# A nanobody against a ChlI/MoxR AAA lid domain

The nanobody covers a largely helical surface on a ChlI/MoxR AAA lid domain-containing protein from the TACK group, where aromatic and aliphatic side chains lie among charged ones. Structures and binding changes alike are computed from predicted interfaces, not measured.

Target sequence, possibly one domain of the protein: MKKYIVEIVNKIRSMKEIRIGPGPRASIWLYKGSRALAFIEGRGYVIPDDVKKIALLAIPHRFKLKPEVDIEPIEIVRKALEEVEVPKL

Starting nanobody: QVQLQESGGGLVQAGGSLRLSCAASGYIFDLDAIGWYRQAPGKEREFVAAILVGDILKYADSVKGRFTISRDNAKNTVYLQMNSLKPEDTAVYYCAAIELSYGPKMYWGQGTQVTVSS

In silico complex, binder last:
């Protein structure tokens, strides 16, 4: 799951719409947030859906788009989630 | 050790509002989440709301849109603003902290009674 988290953050940082990508703490927030979410849901393990939910909640506020971009930040995160390979368990 | 102290419970008419407070003290820097659970008589304790790392807010479906969780970091205090209260919200409300660094551990306050009358 840690590799999937890093790939999501790196994908967003590489997108052409991004002026300033998510900072280095973004992976930590995804890691810790997804573990906490899984625990609250009664699971001892993280599934990809936990990571996706945390990414949609946490990451739109953590990057800056180029001025000419007319896309909502949350849609950037959705696009990145669609483009990163989801690990199979 | 983490210590949690709730306050703000009481009796309120349906449709009314209450604000719960949870003062946190002790070793609070490694917490993965802090928030609220509740337990009605004869029922299991259930999740209500929490603040996760990165200021991520999570709510139970039954309270979304009515309850708001927030915190004041200067006071190490977490709040639960409960609006549009219903009789089914009647329960003991517990502040809870979650630490996952060394295996799952939960810390609980003593609870505060919330009673919503018709």
């Amino acid at each position: 799951m840690k590799k999937y988290i890093v790939e999501i953050v790196n994908k967003i940082r590489s997108m052409k719409e991004i002026r300033i990508g998510p900072g280095p703490r973004a992976s930590i927030w995804l890691y810790k947030g997804s573990r906490a979410l899984a625990f609250i849901e009664g699971r001892g393990y993280v599934i990809p859906d936990d990571v996706k939910k945390i990414a949609l909640l946490a990451i739109p506020h953590r990057f800056k788009l180029k001025p000419e971009v007319d896309i909502e930040p949350i849609e950037i995160v959705r696009k990145a989630l669609e483009e990163v390979e989801v690990p199979k368990l | 050790q983490v210590q949690l102290q709730e306050s703000g419970g009481g009796l309120v008419q349906a449709g009314g509002s209450l604000r719960l407070s949870c003062a946190a003290s002790g070793y609070i820097f490694d917490l993965d989440a802090i928030g609220w659970y509740r337990q009605a008589p004869g029922k299991e304790r259930e999740f209500v709301a929490a603040i996760l790392v990165g200021d991520i807010l999570k709510y139970a479906d039954s309270v979304k849109g009515r309850f708001t969780i927030s915190r004041d970091n200067a006071k190490n205090t977490v709040y639960l603003q409960m609006n549009s209260l219903k009789p089914e919200d009647t329960a003991v409300y517990y502040c809870a902290a979650i630490e996952l660094s060394y295996g799952p551990k939960m810390y609980w306050g003593q609870g505060t009674q919330v009673t919503v009358s018709s």

Numbering is sequential along each chain and follows no antibody scheme. Every replacement is in the binder, and each design is made from and compared with the running best, initially the starting nanobody.

## The three loops on the helical face

Design 1, Asp32→Trp + Pro104→Leu, is predicted to be very harmful. Binder Asp32 in CDR1 forms a salt bridge with target Lys32, while Pro104 in CDR3 rests on target Phe39. The variant cannot be placed reliably, so its contacts are unknown. Tryptophan removes the charge and leucine frees a constrained backbone; either could be responsible.

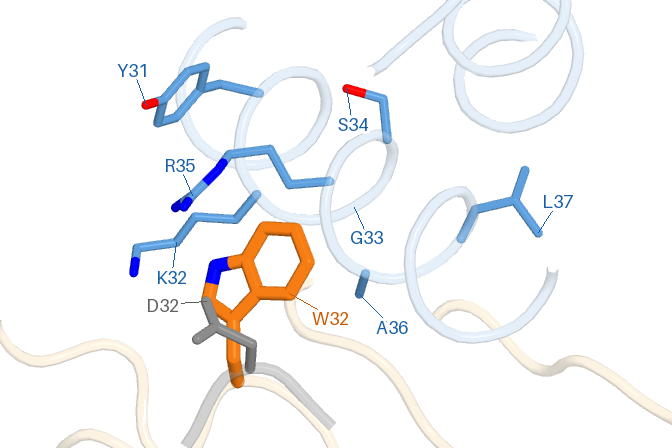
Asp32→Trp overlaid on the earlier pose near target Lys32, Arg35 and Ala36, with the old side chain gray, the new one orange and target residues blue. Dashes in these pictures mark polar contacts in a single prediction; some don't hold up in repeat predictions, and the text doesn't count them.

Design 2 combines Leu52→Gln + Met106→Val and is also predicted to do great harm. Leu52 in CDR2 covers target Gly33 and Ala36, and Met106 in CDR3 leans on target Phe39. No dependable pose emerges. A polar amide may suit the first patch poorly, or valine may be too short for the second.

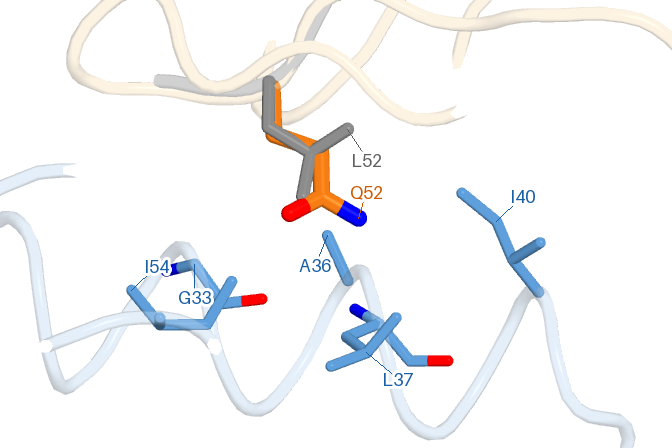
Leu52→Gln overlaid on the earlier pose beside target Gly33, Ala36 and Leu37.

For design 3, Asp32→Pro + Gly54→Asn, the prediction is strongly harmful. Gly54 in CDR2 originally hydrogen-bonds through its backbone to target Arg62. Proline cannot reproduce the Asp32 salt bridge and may distort CDR1, but with the binding position uncertain, neither replacement can be singled out.

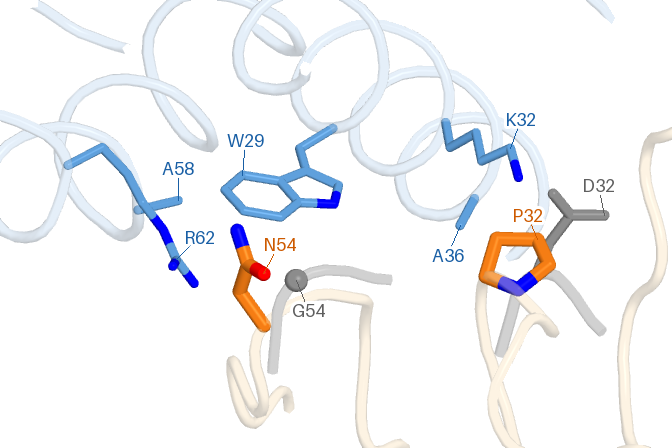
Asp32→Pro + Gly54→Asn with target Trp29, Lys32 and Arg62.

## The hydrophobic contacts of CDR2 and CDR3

Design 4, Ile56→Val + Ile98→Val, is predicted to be harmful. Each replacement removes one carbon. In CDR2, Val56 still meets target Ile54, Leu57 and Ala58. In CDR3, Ile98 spans target Phe39 and Ile40, whereas valine reaches only Phe39. New contacts from binder Leu52 to target Leu37 and binder Val53 to target Trp29 apparently do not compensate.

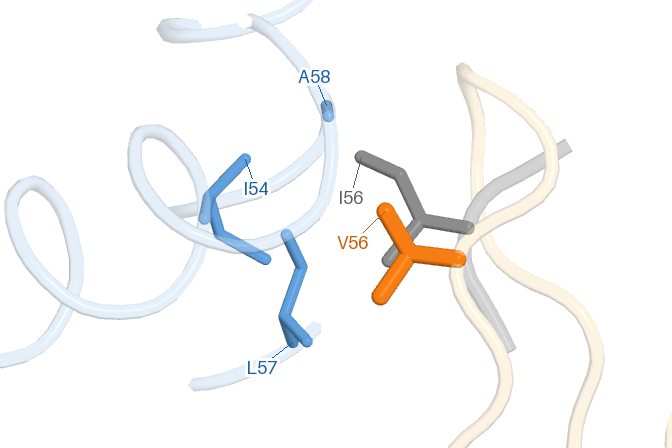
Ile56→Val beside target Ile54, Leu57 and Ala58.

Design 5, Gly54→Leu + Ile56→Val, is predicted to be helpful and becomes the running best. Binder Leu54 gives up the backbone hydrogen bond to target Arg62 but lies against target Trp29 and Ala58. Val56 keeps target Leu57 and Ala58 while losing Ile54, and binder Leu52 gains target Leu37. Burying leucine against an aromatic ring is a plausible benefit, although neither replacement is isolated.

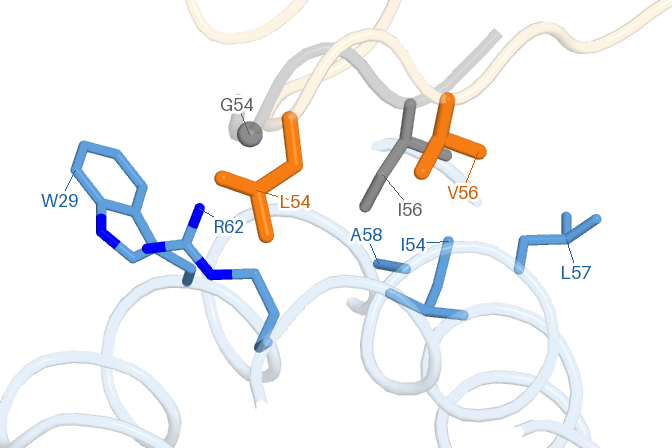
Gly54→Leu + Ile56→Val among target Trp29, Ile54, Leu57, Ala58 and Arg62.

Ile98→Val alone, design 6, is predicted to be very harmful. Valine again holds target Phe39 and loses Ile40. With no other replacement present, this suggests that the extra reach of isoleucine matters, and that the same shortening contributes to the result of design 4.

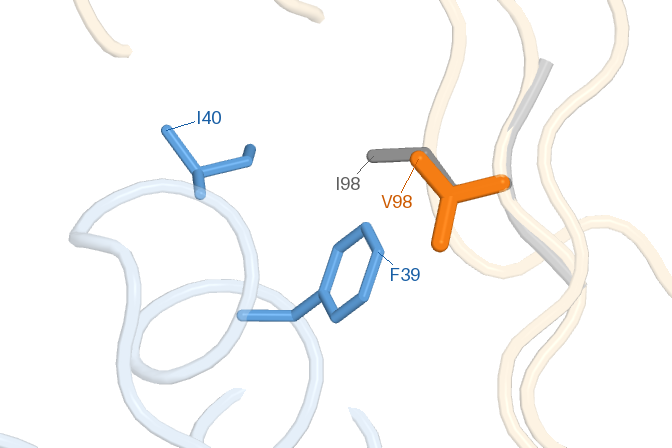
Ile98→Val next to target Phe39 and Ile40.

## The charged edges and their neighbors

In design 7, Asp32→Glu + Lys58→Arg is predicted to be harmful. Both charges are conserved, yet the longer Glu32 touches target Lys32 without forming the salt bridge. Arg58 in CDR2 preserves lysine's contact with target Leu37 and its salt bridge to Glu41, and binder Leu52 gains target Ile40. The missing ion pair is the likelier cause: a matching charge also needs suitable geometry.

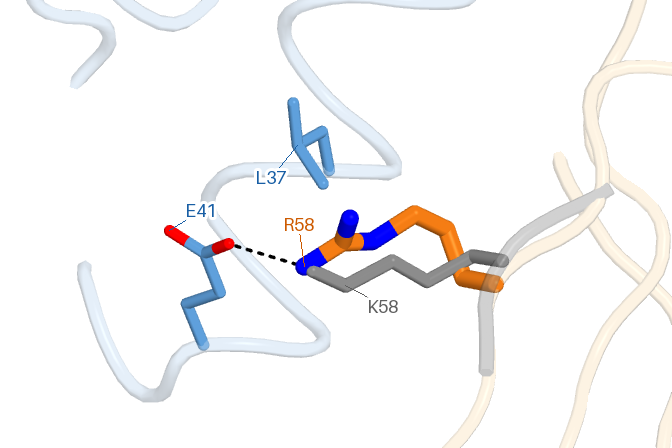
Lys58→Arg beside target Leu37 and Glu41.

Severe harm is predicted for design 8, Val56→Pro + Leu100→Gln, which has no trustworthy pose. In the running best, Leu100 in CDR3 lies against target Arg35 and Phe39 and makes a backbone hydrogen bond to Arg35. Glutamine would put a polar group there, while proline could bend CDR2 away from target Leu57 and Ala58.

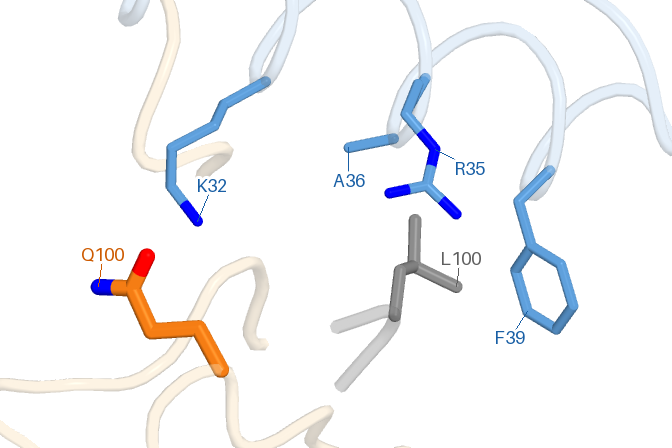
Leu100→Gln overlaid on the earlier pose near target Arg35 and Phe39.

Design 9, Ile98→Leu + Leu100→Thr, is predicted to be markedly harmful. Leu98 retains target Phe39 but trades Ile40 for Ala36. Thr100 keeps the backbone bond to target Arg35 and adds a further hydrogen bond, but loses leucine's packing on Arg35 and Phe39. Although binder Leu52 picks up target Ile40, the polar gain seems not to repay the lost nonpolar fit.

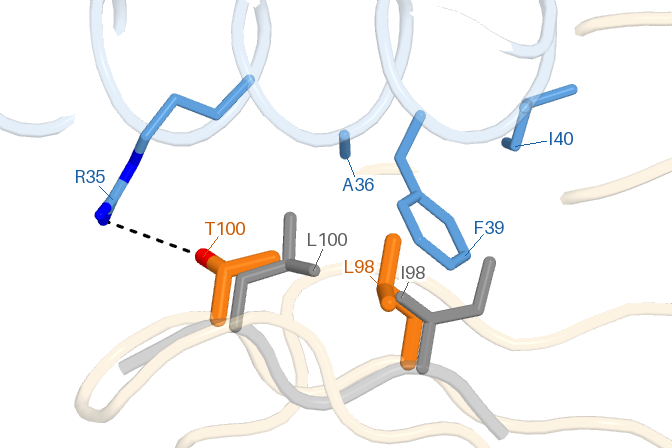
Ile98→Leu + Leu100→Thr with target Arg35, Ala36, Phe39 and Ile40.

## Around target Ala36

Design 10 makes the single replacement Ala33→Trp, predicted to be very harmful. Binder Ala33 in CDR1 only grazes target Ala36, and the tryptophan variant finds no reliable placement. A light contact need not mean spare room: the large ring probably crowds the target helix or neighboring binder residues.

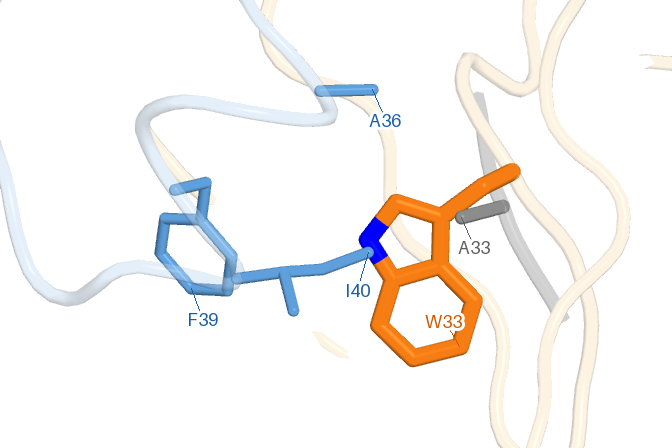
Ala33→Trp near target Ala36, Phe39 and Ile40.

With Leu52→Pro + Val56→Phe, design 11 is predicted to be highly harmful. Leu52 covers target Ala36 and Leu37 in the running best, and Val56 sits on target Leu57 and Ala58. The variant's pose is unresolved. Proline may reshape CDR2, or phenylalanine may overfill its site.

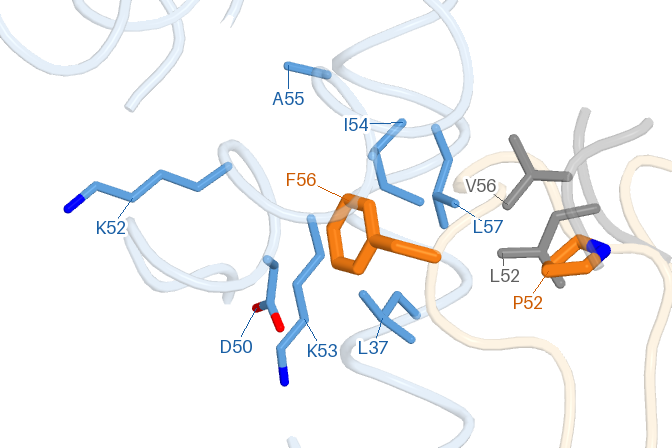
Leu52→Pro + Val56→Phe overlaid on the earlier pose near target Leu37, Ile54 and Leu57.

Leu52→Thr, design 12, is predicted to be very harmful by itself, again leaving no credible pose. Threonine is shorter and more polar than leucine, and presumably covers target Ala36 and Leu37 poorly. A need for an extended aliphatic side chain would also fit the glutamine and proline variants.

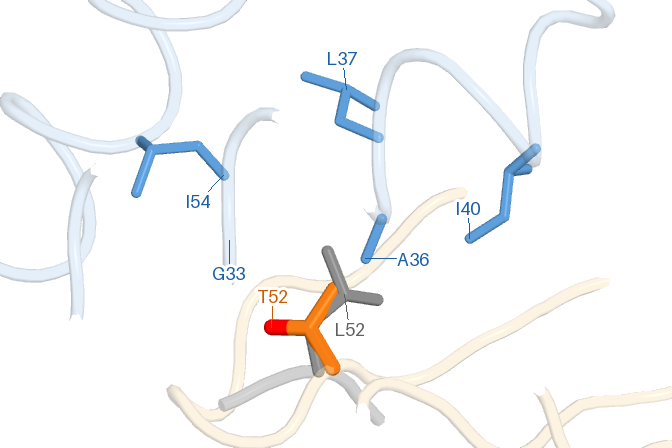
Leu52→Thr beside target Gly33, Ala36 and Leu37.

Design 13, Asp32→Tyr + Ala33→Asp, carries a prediction of great harm. The acid moves one place along CDR1, leaving target Lys32 without its original partner and possibly burying a charge near target Ala36. The pose is too uncertain to test either explanation.

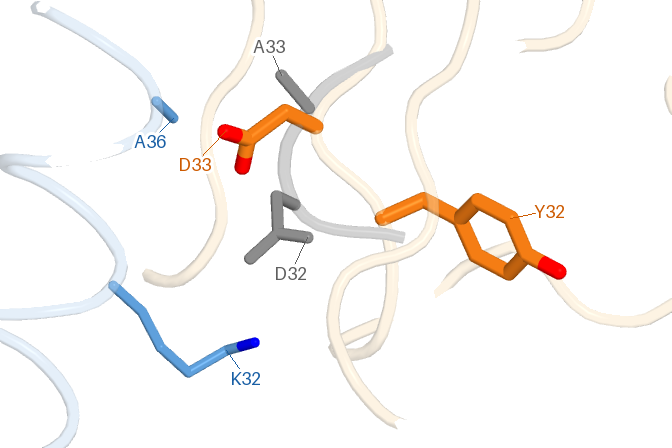
Asp32→Tyr + Ala33→Asp overlaid on the earlier pose by target Lys32 and Ala36.

Design 14, Val56→Ile + Leu100→Asp, is predicted to be strongly harmful. Ile56 keeps target Leu57 and exchanges Ala58 for Ile54. Asp100 forms a salt bridge with target Arg35 but loses the backbone bond and the packing on Arg35 and Phe39. Target Ile40 also passes from binder Ile98 to Leu52. As with threonine, a polar link to arginine seems a poor substitute for leucine's coverage.

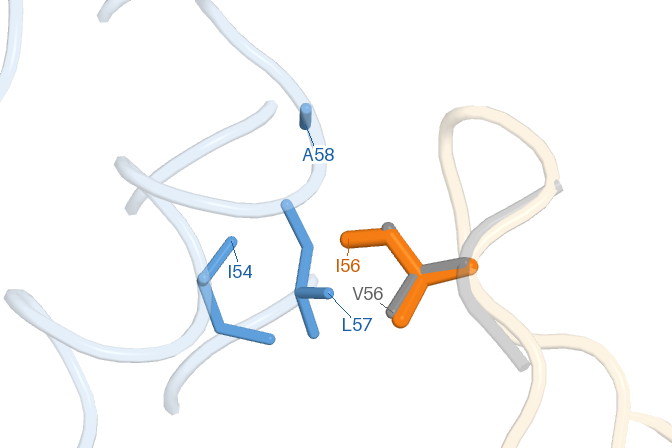
Val56→Ile among target Ile54, Leu57 and Ala58.

## The CDR2 strand

Design 15, Lys58→Tyr, is predicted to be helpful and becomes the running best. Tyrosine keeps the contact with target Leu37, adds Ile40, and replaces the salt bridge to Glu41 with a hydrogen bond. Its ring probably covers the hydrophobic helix face better, while its hydroxyl still offers the acid a partner.

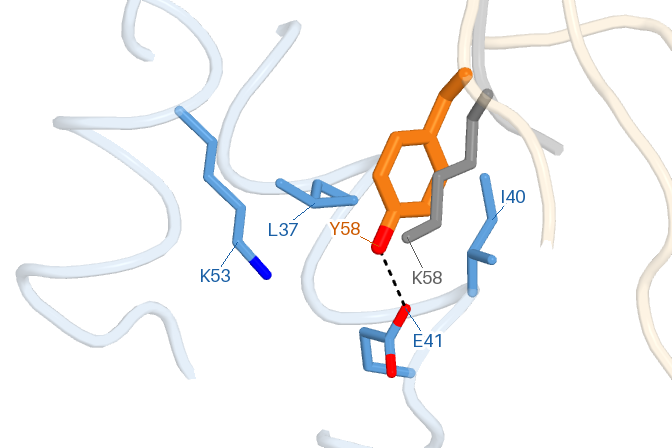
Lys58→Tyr with target Leu37, Ile40 and Glu41.

The prediction for design 16, Val56→Ala + Leu57→Lys, is helpful, making it the new running best. Ala56 still contacts target Leu57 and Ala58, while binder residue 57 only brushes target Leu57 before and after. The gains lie elsewhere: binder Val53 reaches target Gly33, Tyr58 reaches target Leu57, and Leu100 reaches target Ala36. The smaller alanine may let the binder settle closer, but its effect cannot be separated from lysine's.

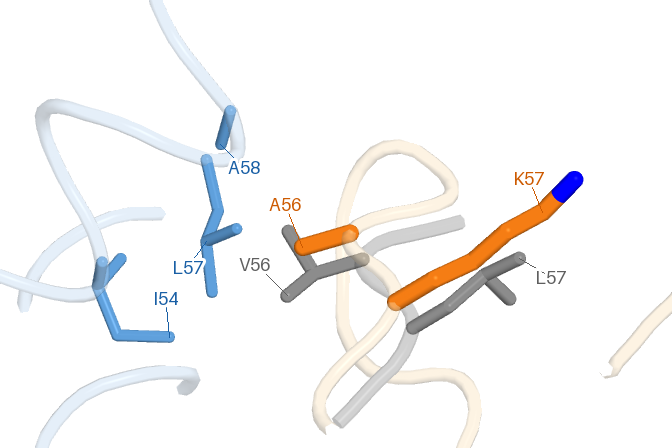
Val56→Ala + Leu57→Lys facing target Ile54, Leu57 and Ala58.

Design 17, Leu54→Ala + Ala56→Ile, is predicted to be harmless, with about the same standing as the running best, which is retained. Leu54 by now touches target Trp29, Ala58 and Arg62; alanine keeps the Trp29 contact and restores the backbone bond to Arg62. Ile56 adds target Ile54. However, the Asp32 salt bridge disappears, as do binder Leu52's contact with target Leu37 and Val53's with target Gly33. Gains and losses may cancel, and the salt bridge is evidently not indispensable in this setting.

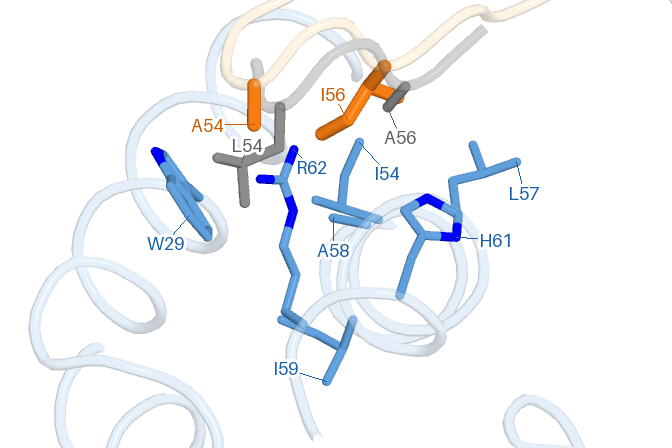
Leu54→Ala + Ala56→Ile among target Trp29, Ile54, Leu57, Ala58 and Arg62.

## The whole interface

The overall best is design 16, carrying Gly54→Leu + Ile56→Ala + Leu57→Lys + Lys58→Tyr, all in CDR2. Its interface is modelled with confidence, and it is predicted to bind far better than the starting nanobody.

Final sequence: QVQLQESGGGLVQAGGSLRLSCAASGYIFDLDAIGWYRQAPGKEREFVAAILVLDAKYYADSVKGRFTISRDNAKNTVYLQMNSLKPEDTAVYYCAAIELSYGPKMYWGQGTQVTVSS

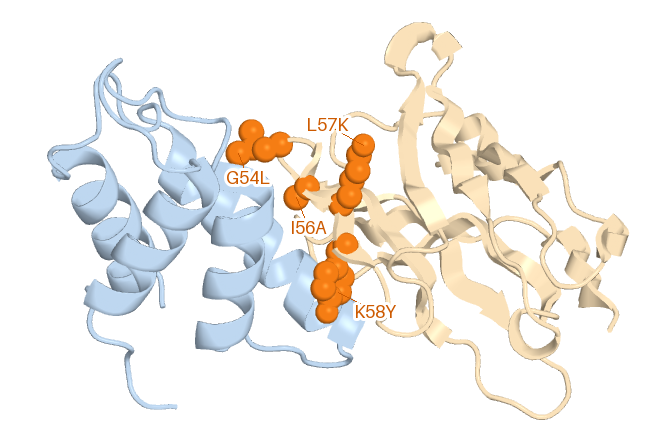
The final complex, with the target pale blue, the binder pale orange and side chains that differ from the start as orange spheres.

## What this target wants from a binder

The predictions favor close nonpolar coverage of the helix running from target Trp29 to Glu41. Binder Leu52 covers target Ala36 and Leu37, and Ile98 spans target Phe39 and Ile40; single replacements support both choices. Leu100, Pro104 and Met106 also gather around target Phe39, though they are tested only in pairs of replacements, and framework Phe47, never varied, meets target Ile40. At binder position 58, tyrosine is favored for joining hydrophobic coverage to a hydrogen bond with target Glu41.

Binder positions 54 and 56, facing target Trp29, Leu57 and Ala58, accept some exchange of aliphatic bulk: leucine with alanine fares about as well as alanine with isoleucine. In CDR1, the predictions favor keeping Asp32 opposite target Lys32 and a small residue at binder position 33.

They argue against bulk at binder position 33, against shortening Leu52 or Ile98 and, less directly, against prolines in CDR1 or CDR2 and against trading Leu100's packing for polar bonds to target Arg35.